The target is the flagellar protein FliJ from Acetobacter, and the binder is a nanobody.

Target sequence: MSSDRIRSLRVLEKLRLAEVDKARIQVAQSLQVEKNIQLEIAKKEKDITENASFVYDNPAGEASSGIQALEASYREWLPKAKDILEKLQDDLKVAKENTEARRSELIRVNASHEAVKSLIESELQEIKIAQERKQQAEIDDISRTQFLKKRRNIV

Starting nanobody: QVQLQESGGGLVQAGGSLRVSCAASGRSVSDYVVAWFRQAPGKEREFLAAMLRSGVTQYGDSVRGRFTISRDYAKNSVDLQLDGLRPEDTAVYYCAAVKRLPVIFGAGEFDYWGQGTQVTVSS

Backbone model:
Amino acid sequence: MSSDRIRSLRVLEKLRLAEVDKARIQVAQSLQVEKNIQLEIAKKEKDITENASFVYDNPAGEASSGIQALEASYREWLPKAKDILEKLQDDLKVAKENTEARRSELIRVNASHEAVKSLIESELQEIKIAQERKQQAEIDDISRTQFLKKRRNIV
Amino acid sequence: QVQLQESGGGLVQAGGSLRVSCAASGRSVSDYVVAWFRQAPGKEREFLAAMLRSGVTQYGDSVRGRFTISRDYAKNSVDLQLDGLRPEDTAVYYCAAVKRLPVIFGAGEFDYWGQGTQVTVSS
């Protein structure tokens, strides 16, 4: 009876632990998505800064048609680059929301696993207490029997 | 409304390579998070790789380093290069799309699906 219940609880505990492991992996995956987006944002921001420097930091004395062509190319490219950056920032916002949801889910499944562990501990403690009570009762019966034997031998 | 059509499946020897393609019509693939899944008989659909609207990629753990997702604007497609193929890669490969980055890369988070293309890897 008690060993069957503990065996069932240990099976459940293993299932709950697998749920925790899955949730932990999902948090890690979500954080990797955040990292990938953040790296791309940094690259795009760097491109915008470096291309501006290339266009506007040219020394005096360069051919004016060459500078005008560079400025024209940059002016055409810049809105497209900013549009991509906006999409990246939108994706990062959603990715951060997803990570928060995954962290909340990990907290919930971990609490469920800990609850099963507590049930196992409680069941084992009840068995231990019952065994100690039974052993004490057996000891008390032996002592009482020996005491009654001594009283009968008194004259 | 986006419509998706997979192609490029077939029979390939173990260790070989194959390229599957997901062509979109009606809308640009750049408007969607596009993902590849696969489903072996008796198993659930498994996430393989995703291409975010921004071009950021994400891979499932089981295929990291062997599969490569890419986007082709001229063909309006998202392709999956399958390298180092093994018999356990045998499955129907599905393309799927959704407008927002989903909370997880599970099949239930995707709104639009292709019909699938069979990939069979022989030993």
């Amino acid at each position: 009876m008690s060993s069957d219940r503990i065996r069932s609880l240990r099976v459940l505990e293993k299932l709950r632990l697998a749920e925790v492991d899955k949730a932990r992996i999902q948090v890690a995956q979500s954080l990797q998505v955040e990292k990938n987006i953040q790296l791309e944002i940094a690259k795009k921001e760097k491109d915008i800064t470096e291309n501006a420097s290339f266009v506007y930091d040219n020394p005096a004395g360069e051919a004016s048609s060459g500078i005008q062509a560079l400025e024209a190319s940059y002016r055409e490219w810049l809105p497209k680059a900013k549009d991509i950056l906006e999409k990246l920032q939108d994706d990062l916002k959603v990715a951060k929301e997803n990570t928060e949801a995954r962290r909340s889910e990990l907290i919930r499944v971990n609490a469920s696993h800990e609850a099963v562990k507590s049930l196992i501990e409680s069941e084992l403690q009840e068995i231990k207490i019952a065994q100690e009570r039974k052993q004490q009762a057996e000891i008390d019966d032996i002592s009482r029997t020996q005491f009654l034997k001594k009283r009968r031998n008194i004259v | 409304q986006v419509q998706l059509q997979e192609s490029g499946g077939g029979l390939v020897q173990a260790g070989g390579s194959l390229r599957v393609s997901c062509a979109a019509s009606g809308r640009s693939v750049s408007d969607y998070v596009v993902a590849w899944f696969r489903q072996a008989p008796g198993k659930e659909r498994e996430f393989l790789a995703a291409m975010l609207r921004s071009g950021v990629t994400q891979y499932g753990d089981s295929v990291r380093g062997r599969f490569t997702i890419s986007r082709d604007y001229a063909k309006n497609s998202v392709d999956l290069q399958l390298d180092g193929l093994r018999p356990e890669d045998t499955a129907v490969y599905y393309c799927a799309a959704v407008k927002r980055l989903p909370v997880i890369f599970g099949a239930g988070e995707f709104d639009y699906w292709g019909q699938g293309t069979q990939v069979t890897v022989s030993s």

The site spans two helical stretches of FliJ, one carrying Val33, Asn36, Ile37 and Glu40, the other Leu88, Asp91, Val94, Ala95, Asn98 and Arg102. The nanobody meets it with CDR2 and CDR3. Numbering is sequential along each chain, with no antibody scheme applied. All structures and effects on binding here are a model's predictions, and none has been measured. Each step mutates the baseline, meaning the best design so far, and is compared with it.

The first step is Arg53Glu/Gln58Ser/Arg100Leu, and what it does is sharply reduce predicted binding. In the baseline, the binder's Arg53 forms a salt bridge with the target's Asp91, Gln58 rests on the target's Val33 and hydrogen-bonds to its Asn36, and Arg100 grazes its Val94. The variant has no reliable pose. Putting a carboxylate beside Asp91 is an obvious suspect, but with three mutations together I cannot assign the blame.

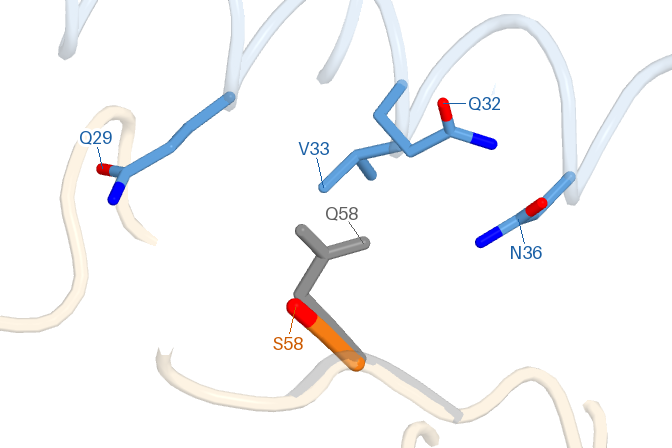
Gln58Ser near the target's Gln29, Gln32, Val33 and Asn36, with the variant laid onto the earlier pose, the old side chain gray, the new one orange and target residues blue. Only one of the repeated predictions is pictured each time, with dashes for its possible hydrogen bonds; the description keeps to bonds found in a majority of the models.

The predicted effect of Val56Phe on binding is a large reduction. The binder's Val56, in CDR2, nestles against the target's Asn36, Ile37 and Glu40, whereas with phenylalanine the model cannot place the nanobody with any certainty. Presumably a space that fits a compact branched side chain has no room for a ring.

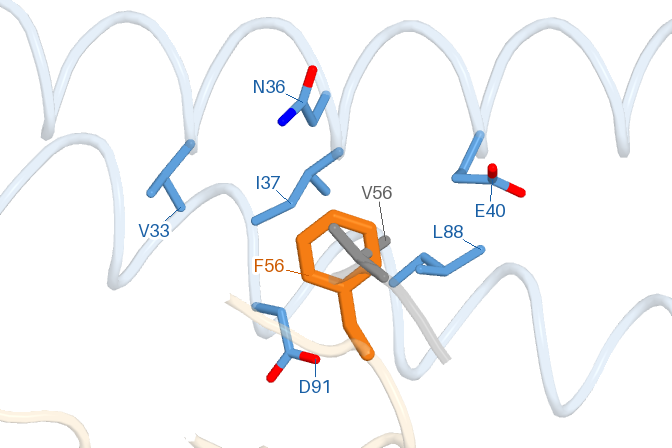
Val56Phe with the target's Val33, Asn36, Ile37, Glu40, Leu88 and Asp91.

Pro102Leu makes for a much worse binder in the prediction. The binder's Pro102, in CDR3, hydrogen-bonds through its backbone to the target's Asn98, and the leucine variant finds no convincing binding mode. Leucine has the same backbone carbonyl to offer, so the trouble may lie in its greasy bulk or in a changed loop shape.

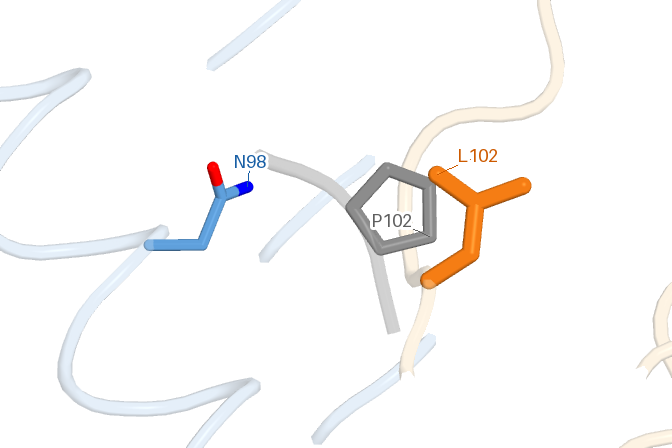
Pro102Leu beside the target's Asn98.

In silico, the Gln58Thr variant's affinity is on par with the baseline. Threonine keeps this CDR2 position against the target's Val33 but gives up glutamine's hydrogen bond to the target's Asn36. That bond seems to be worth little, as often happens when water can take a partner's place. Gln58 stays.

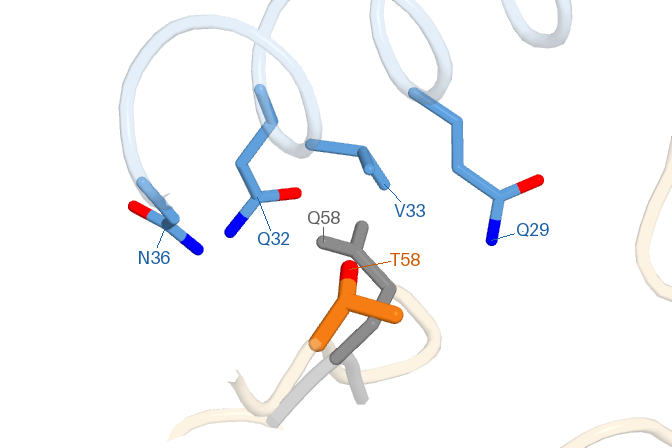
Gln58Thr with the target's Gln29, Gln32, Val33 and Asn36.

Next, Pro102Asn: no real change in predicted binding. The backbone hydrogen bond to the target's Asn98 dwindles to a glancing contact, and the binder's Leu101 loses its hold on the target's Val94. So neither the proline ring nor that bond looks essential, and the earlier loss probably reflects something about leucine itself. The baseline keeps its proline.

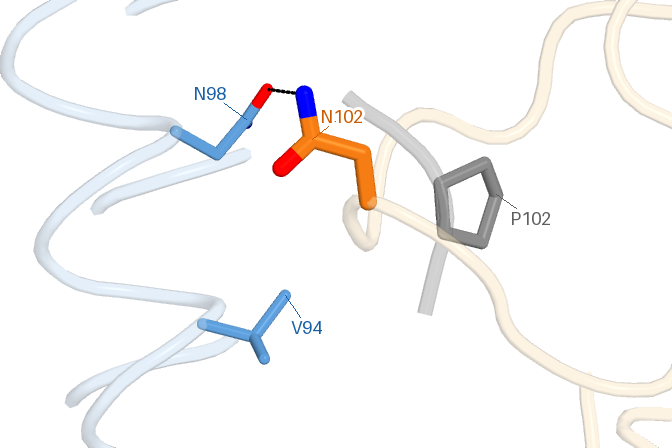
Pro102Asn with the target's Val94 and Asn98.

Thr57His/Arg100Val/Pro102Leu cuts predicted binding heavily. In the baseline, the backbone of the binder's Thr57 hydrogen-bonds to the target's Asn36, while Arg100 and Pro102 lie by the target's Val94 and Asn98. The variant yields no trustworthy complex. Pro102Leu was enough to do this alone, so we learn little about the other two mutations.

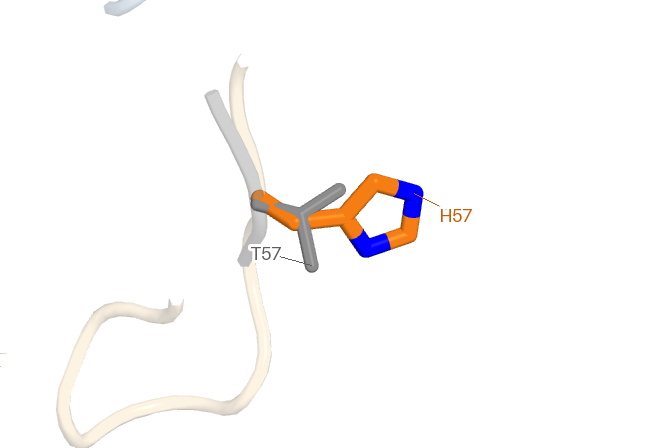
Thr57His, with no target residue close enough to be drawn.

The computed effect of Leu101Phe is a steep drop in binding. The binder's Leu101 covers the target's Val94 and Ala95, a small hydrophobic patch on the helix, and with phenylalanine the pose becomes uncertain. Both side chains are nonpolar, so I suspect shape: a broad, rigid ring may not settle where leucine does.

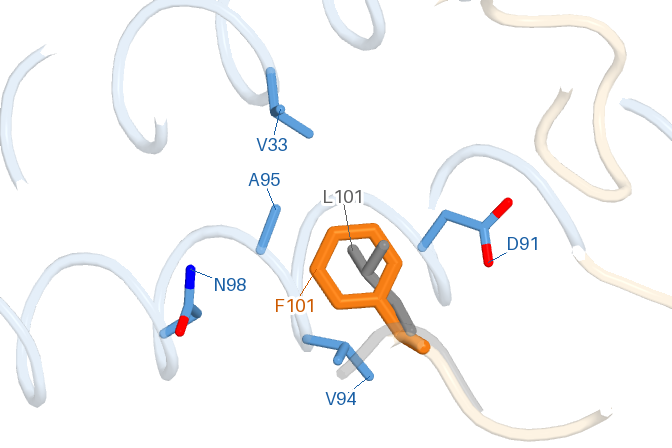
Leu101Phe with the target's Val33, Asp91, Val94, Ala95 and Asn98.

Arg100Lys makes for an essentially unchanged binder, as modelled. The CDR3 arginine only brushes the target's Val94, and lysine, with the same charge, makes no lasting contact with FliJ. There is apparently little here to lose, and the mutation is not kept.

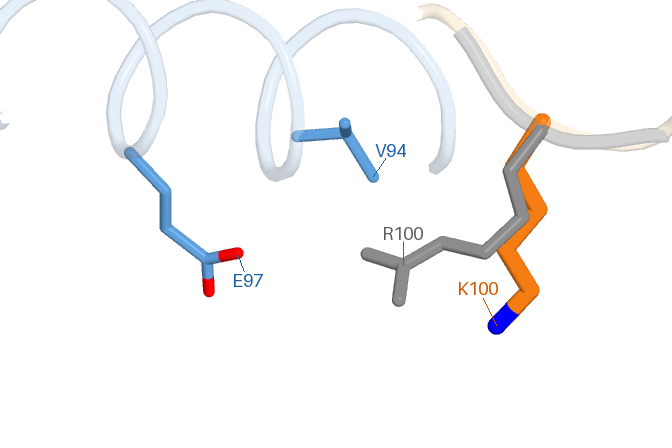
Arg100Lys near the target's Val94 and Glu97.

With Arg53Tyr, predicted affinity falls far below the baseline. Tyrosine cannot reproduce the salt bridge between the binder's Arg53 and the target's Asp91, and no dependable pose emerges. The cause could be the missing positive charge beside an acidic surface, the stiff ring, or both.

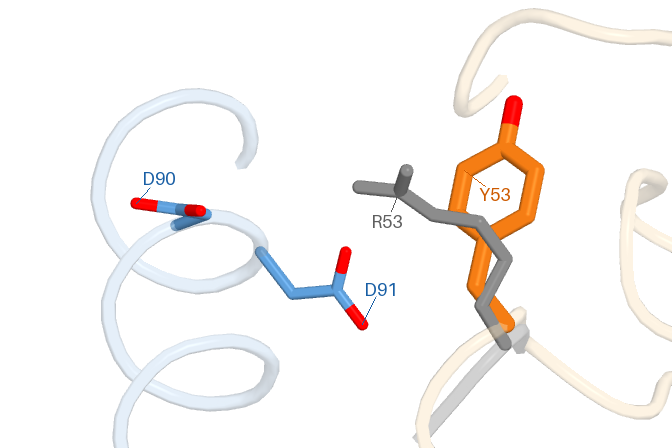
Arg53Tyr near the target's Asp90 and Asp91.

Ile104Pro: about the same predicted binding. The binder's Ile104 lies against the target's Arg102, and proline keeps that contact while also reaching the target's Gln26. The rest of CDR3 adjusts, with Leu101 now touching the target's Asp91 and Val103 its Ser30 and Val33, while the binder's Pro102 loses its backbone bond to the target's Asn98. The gains and the loss may simply cancel, and isoleucine remains.

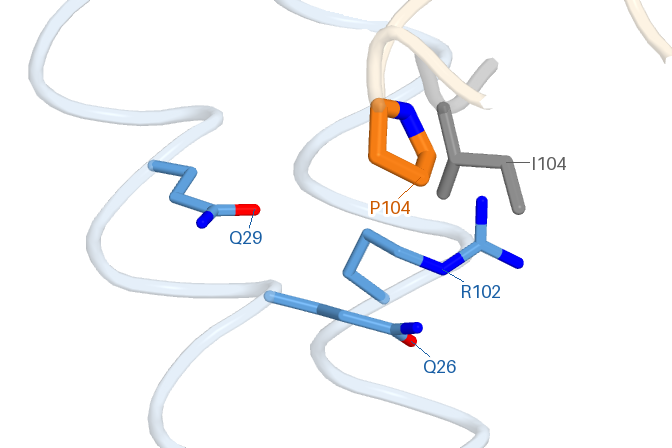
Ile104Pro with the target's Gln26, Gln29 and Arg102.

What Leu52Gln does is greatly weaken predicted binding. The binder's Leu52, in CDR2, sits against the target's Ile37, and the glutamine variant is not docked with any confidence. The two side chains are of broadly similar size, which points to polarity: an amide is likely a poor partner for isoleucine.

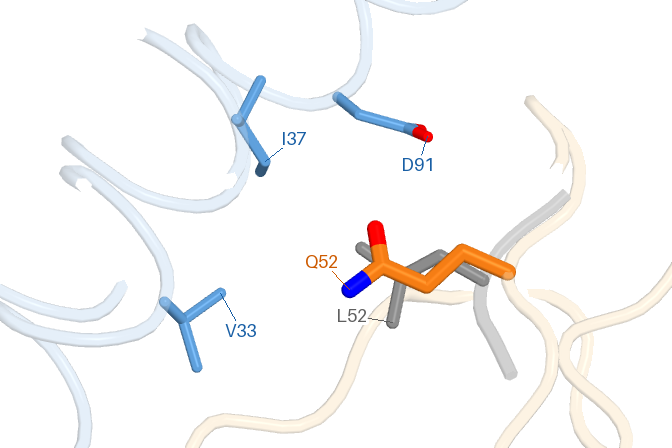
Leu52Gln with the target's Val33, Ile37 and Asp91.

The predicted effect of Ser28Thr/Arg53Lys/Gln58Asn is an improvement, and this becomes the baseline. The binder's residue 28, in CDR1, has no stable contact with FliJ before or after. Lys53 only skims the target's Asp91, where arginine made a salt bridge. Asn58 stays on the target's Val33 without glutamine's hydrogen bond to Asn36, and the binder's Ile104 shifts from the target's Arg102 to its Gln26.

These contacts do not explain the gain, and no single mutation can take the credit. They do show that the design can manage without that salt bridge, although position 53 is still positively charged.

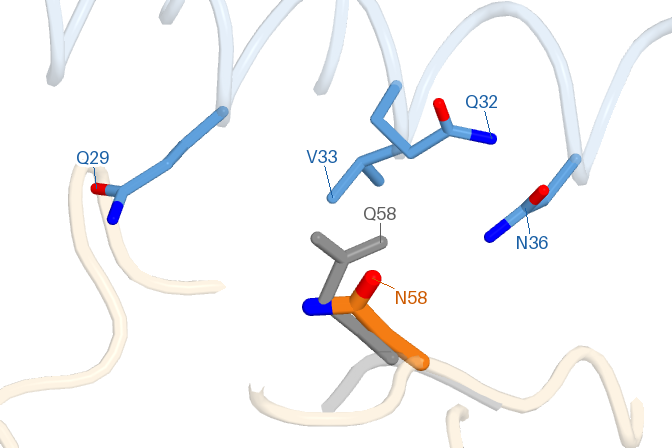
Gln58Asn with the target's Gln29, Gln32, Val33 and Asn36.

Arg100Ile makes for a better predicted binder and is carried forward. In the baseline it modifies, the binder's Arg100 lies against the target's Val94 and forms a salt bridge with its Glu97, whereas isoleucine just grazes Val94. Again the contacts offer no explanation. An exposed salt bridge often contributes little, and a β-branched residue might steady CDR3, but that is conjecture.

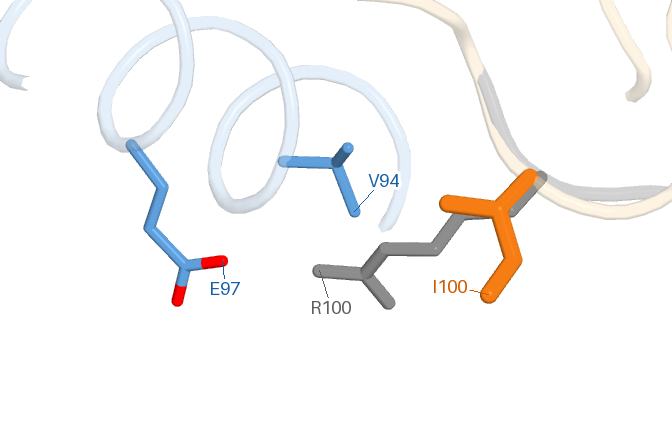
Arg100Ile near the target's Val94 and Glu97.

In silico, the Val103Ser variant's affinity improves over the baseline, which it replaces. The binder's Val103 lies against the target's Asn98 and Arg102. Serine keeps both contacts and adds a hydrogen bond to that arginine. Since this is a single mutation, the gain belongs to it, and the likely reason is that a hydroxyl suits these polar neighbours better than methyl groups do.

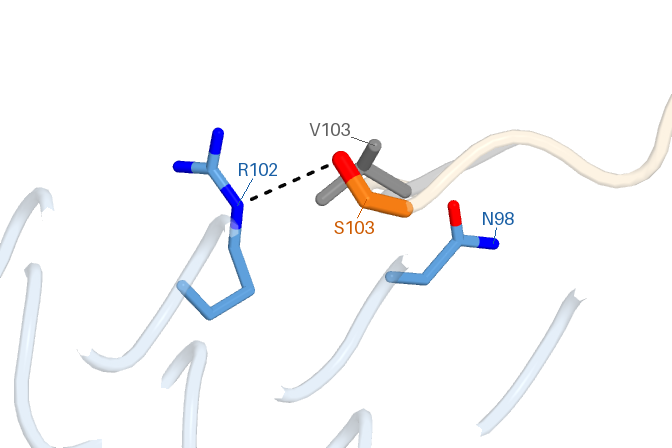
Val103Ser with the target's Asn98 and Arg102.

Thr28Ser/Asn58Leu/Ile100Arg: no appreciable change in predicted binding, so the baseline stands. The binder's residue 28 still makes no steady contact. Leu58 touches the target's Asn36 as well as Val33, and the restored Arg100 lies on the target's Val94, forms a salt bridge with Glu97 and hydrogen-bonds to Asn98. Meanwhile the binder's Val56 loses its contact with the target's Asn36, and Thr57 its backbone bond to that residue. Gains in CDR3 may be offset in CDR2, but the three effects cannot be separated.

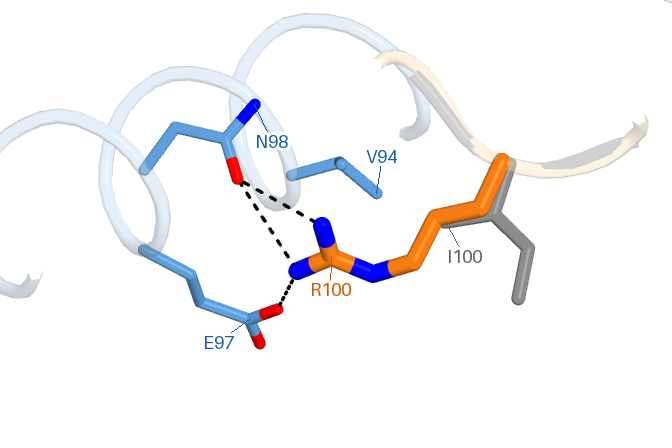
Ile100Arg with the target's Val94, Glu97 and Asn98.

Leu101Met leaves predicted binding about where it was and is not adopted. Like the binder's leucine, methionine covers the target's Val94 and Ala95 and hydrogen-bonds through its backbone to Asn98, and it also reaches Asp91. Set beside the phenylalanine result, this suggests that the patch accepts a flexible nonpolar chain much more readily than a ring.

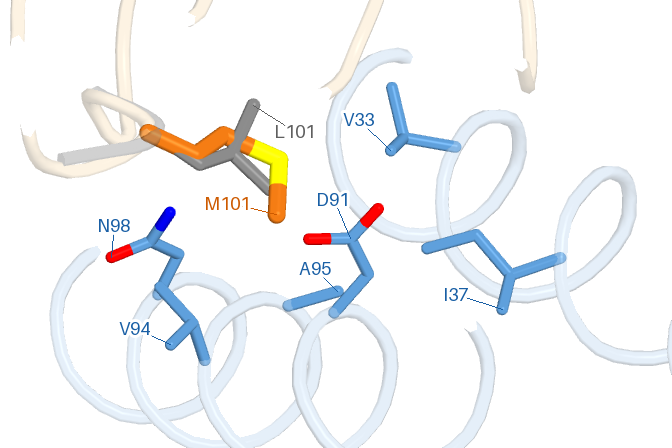
Leu101Met with the target's Val33, Ile37, Asp91, Val94, Ala95 and Asn98.

The best design overall carries Ser28Thr/Arg53Lys/Gln58Asn/Arg100Ile/Val103Ser. It is predicted to bind far better than the starting nanobody, and its interface is modelled with confidence.

Final nanobody: QVQLQESGGGLVQAGGSLRVSCAASGRTVSDYVVAWFRQAPGKEREFLAAMLKSGVTNYGDSVRGRFTISRDYAKNSVDLQLDGLRPEDTAVYYCAAVKILPSIFGAGEFDYWGQGTQVTVSS

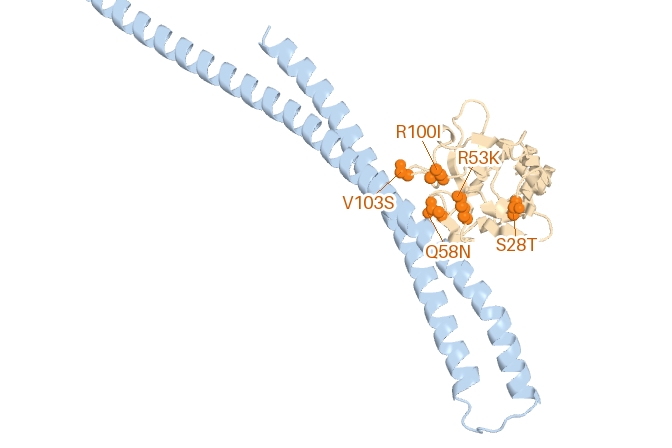
The whole final complex, with the target pale blue, the binder pale orange and the side chains that differ from the start as orange spheres.

For this site on FliJ, the predictions favor modestly sized nonpolar side chains at three binder positions: Leu52 on the target's Ile37, Val56 against its Asn36, Ile37 and Glu40, and leucine or methionine at 101 over its Val94 and Ala95. Around these, the binder's Asn58 and Phe105 rest on the target's Val33, and Ile104 on its Gln26 and Arg102.

The polar parts of the site are met by small side chains and backbone. Serine is favored over valine at binder position 103, where it hydrogen-bonds to the target's Arg102. The binder's Ser54, never varied here, bonds to the target's Asp91 and touches its Lys87 and Leu88. The backbone of the binder's Thr57 engages the target's Asn36, and those of Leu101 and Pro102 its Asn98. Lysine or arginine fits binder position 53, and isoleucine is favored over arginine at 100 when changed alone, so neither position seems to need a salt bridge.

The predictions argue against aromatic rings at binder positions 53, 56 and 101, glutamine at 52 and leucine at 102, and more tentatively against an acid at 53. Extra contacts alone are no reason to expect tighter binding to this target.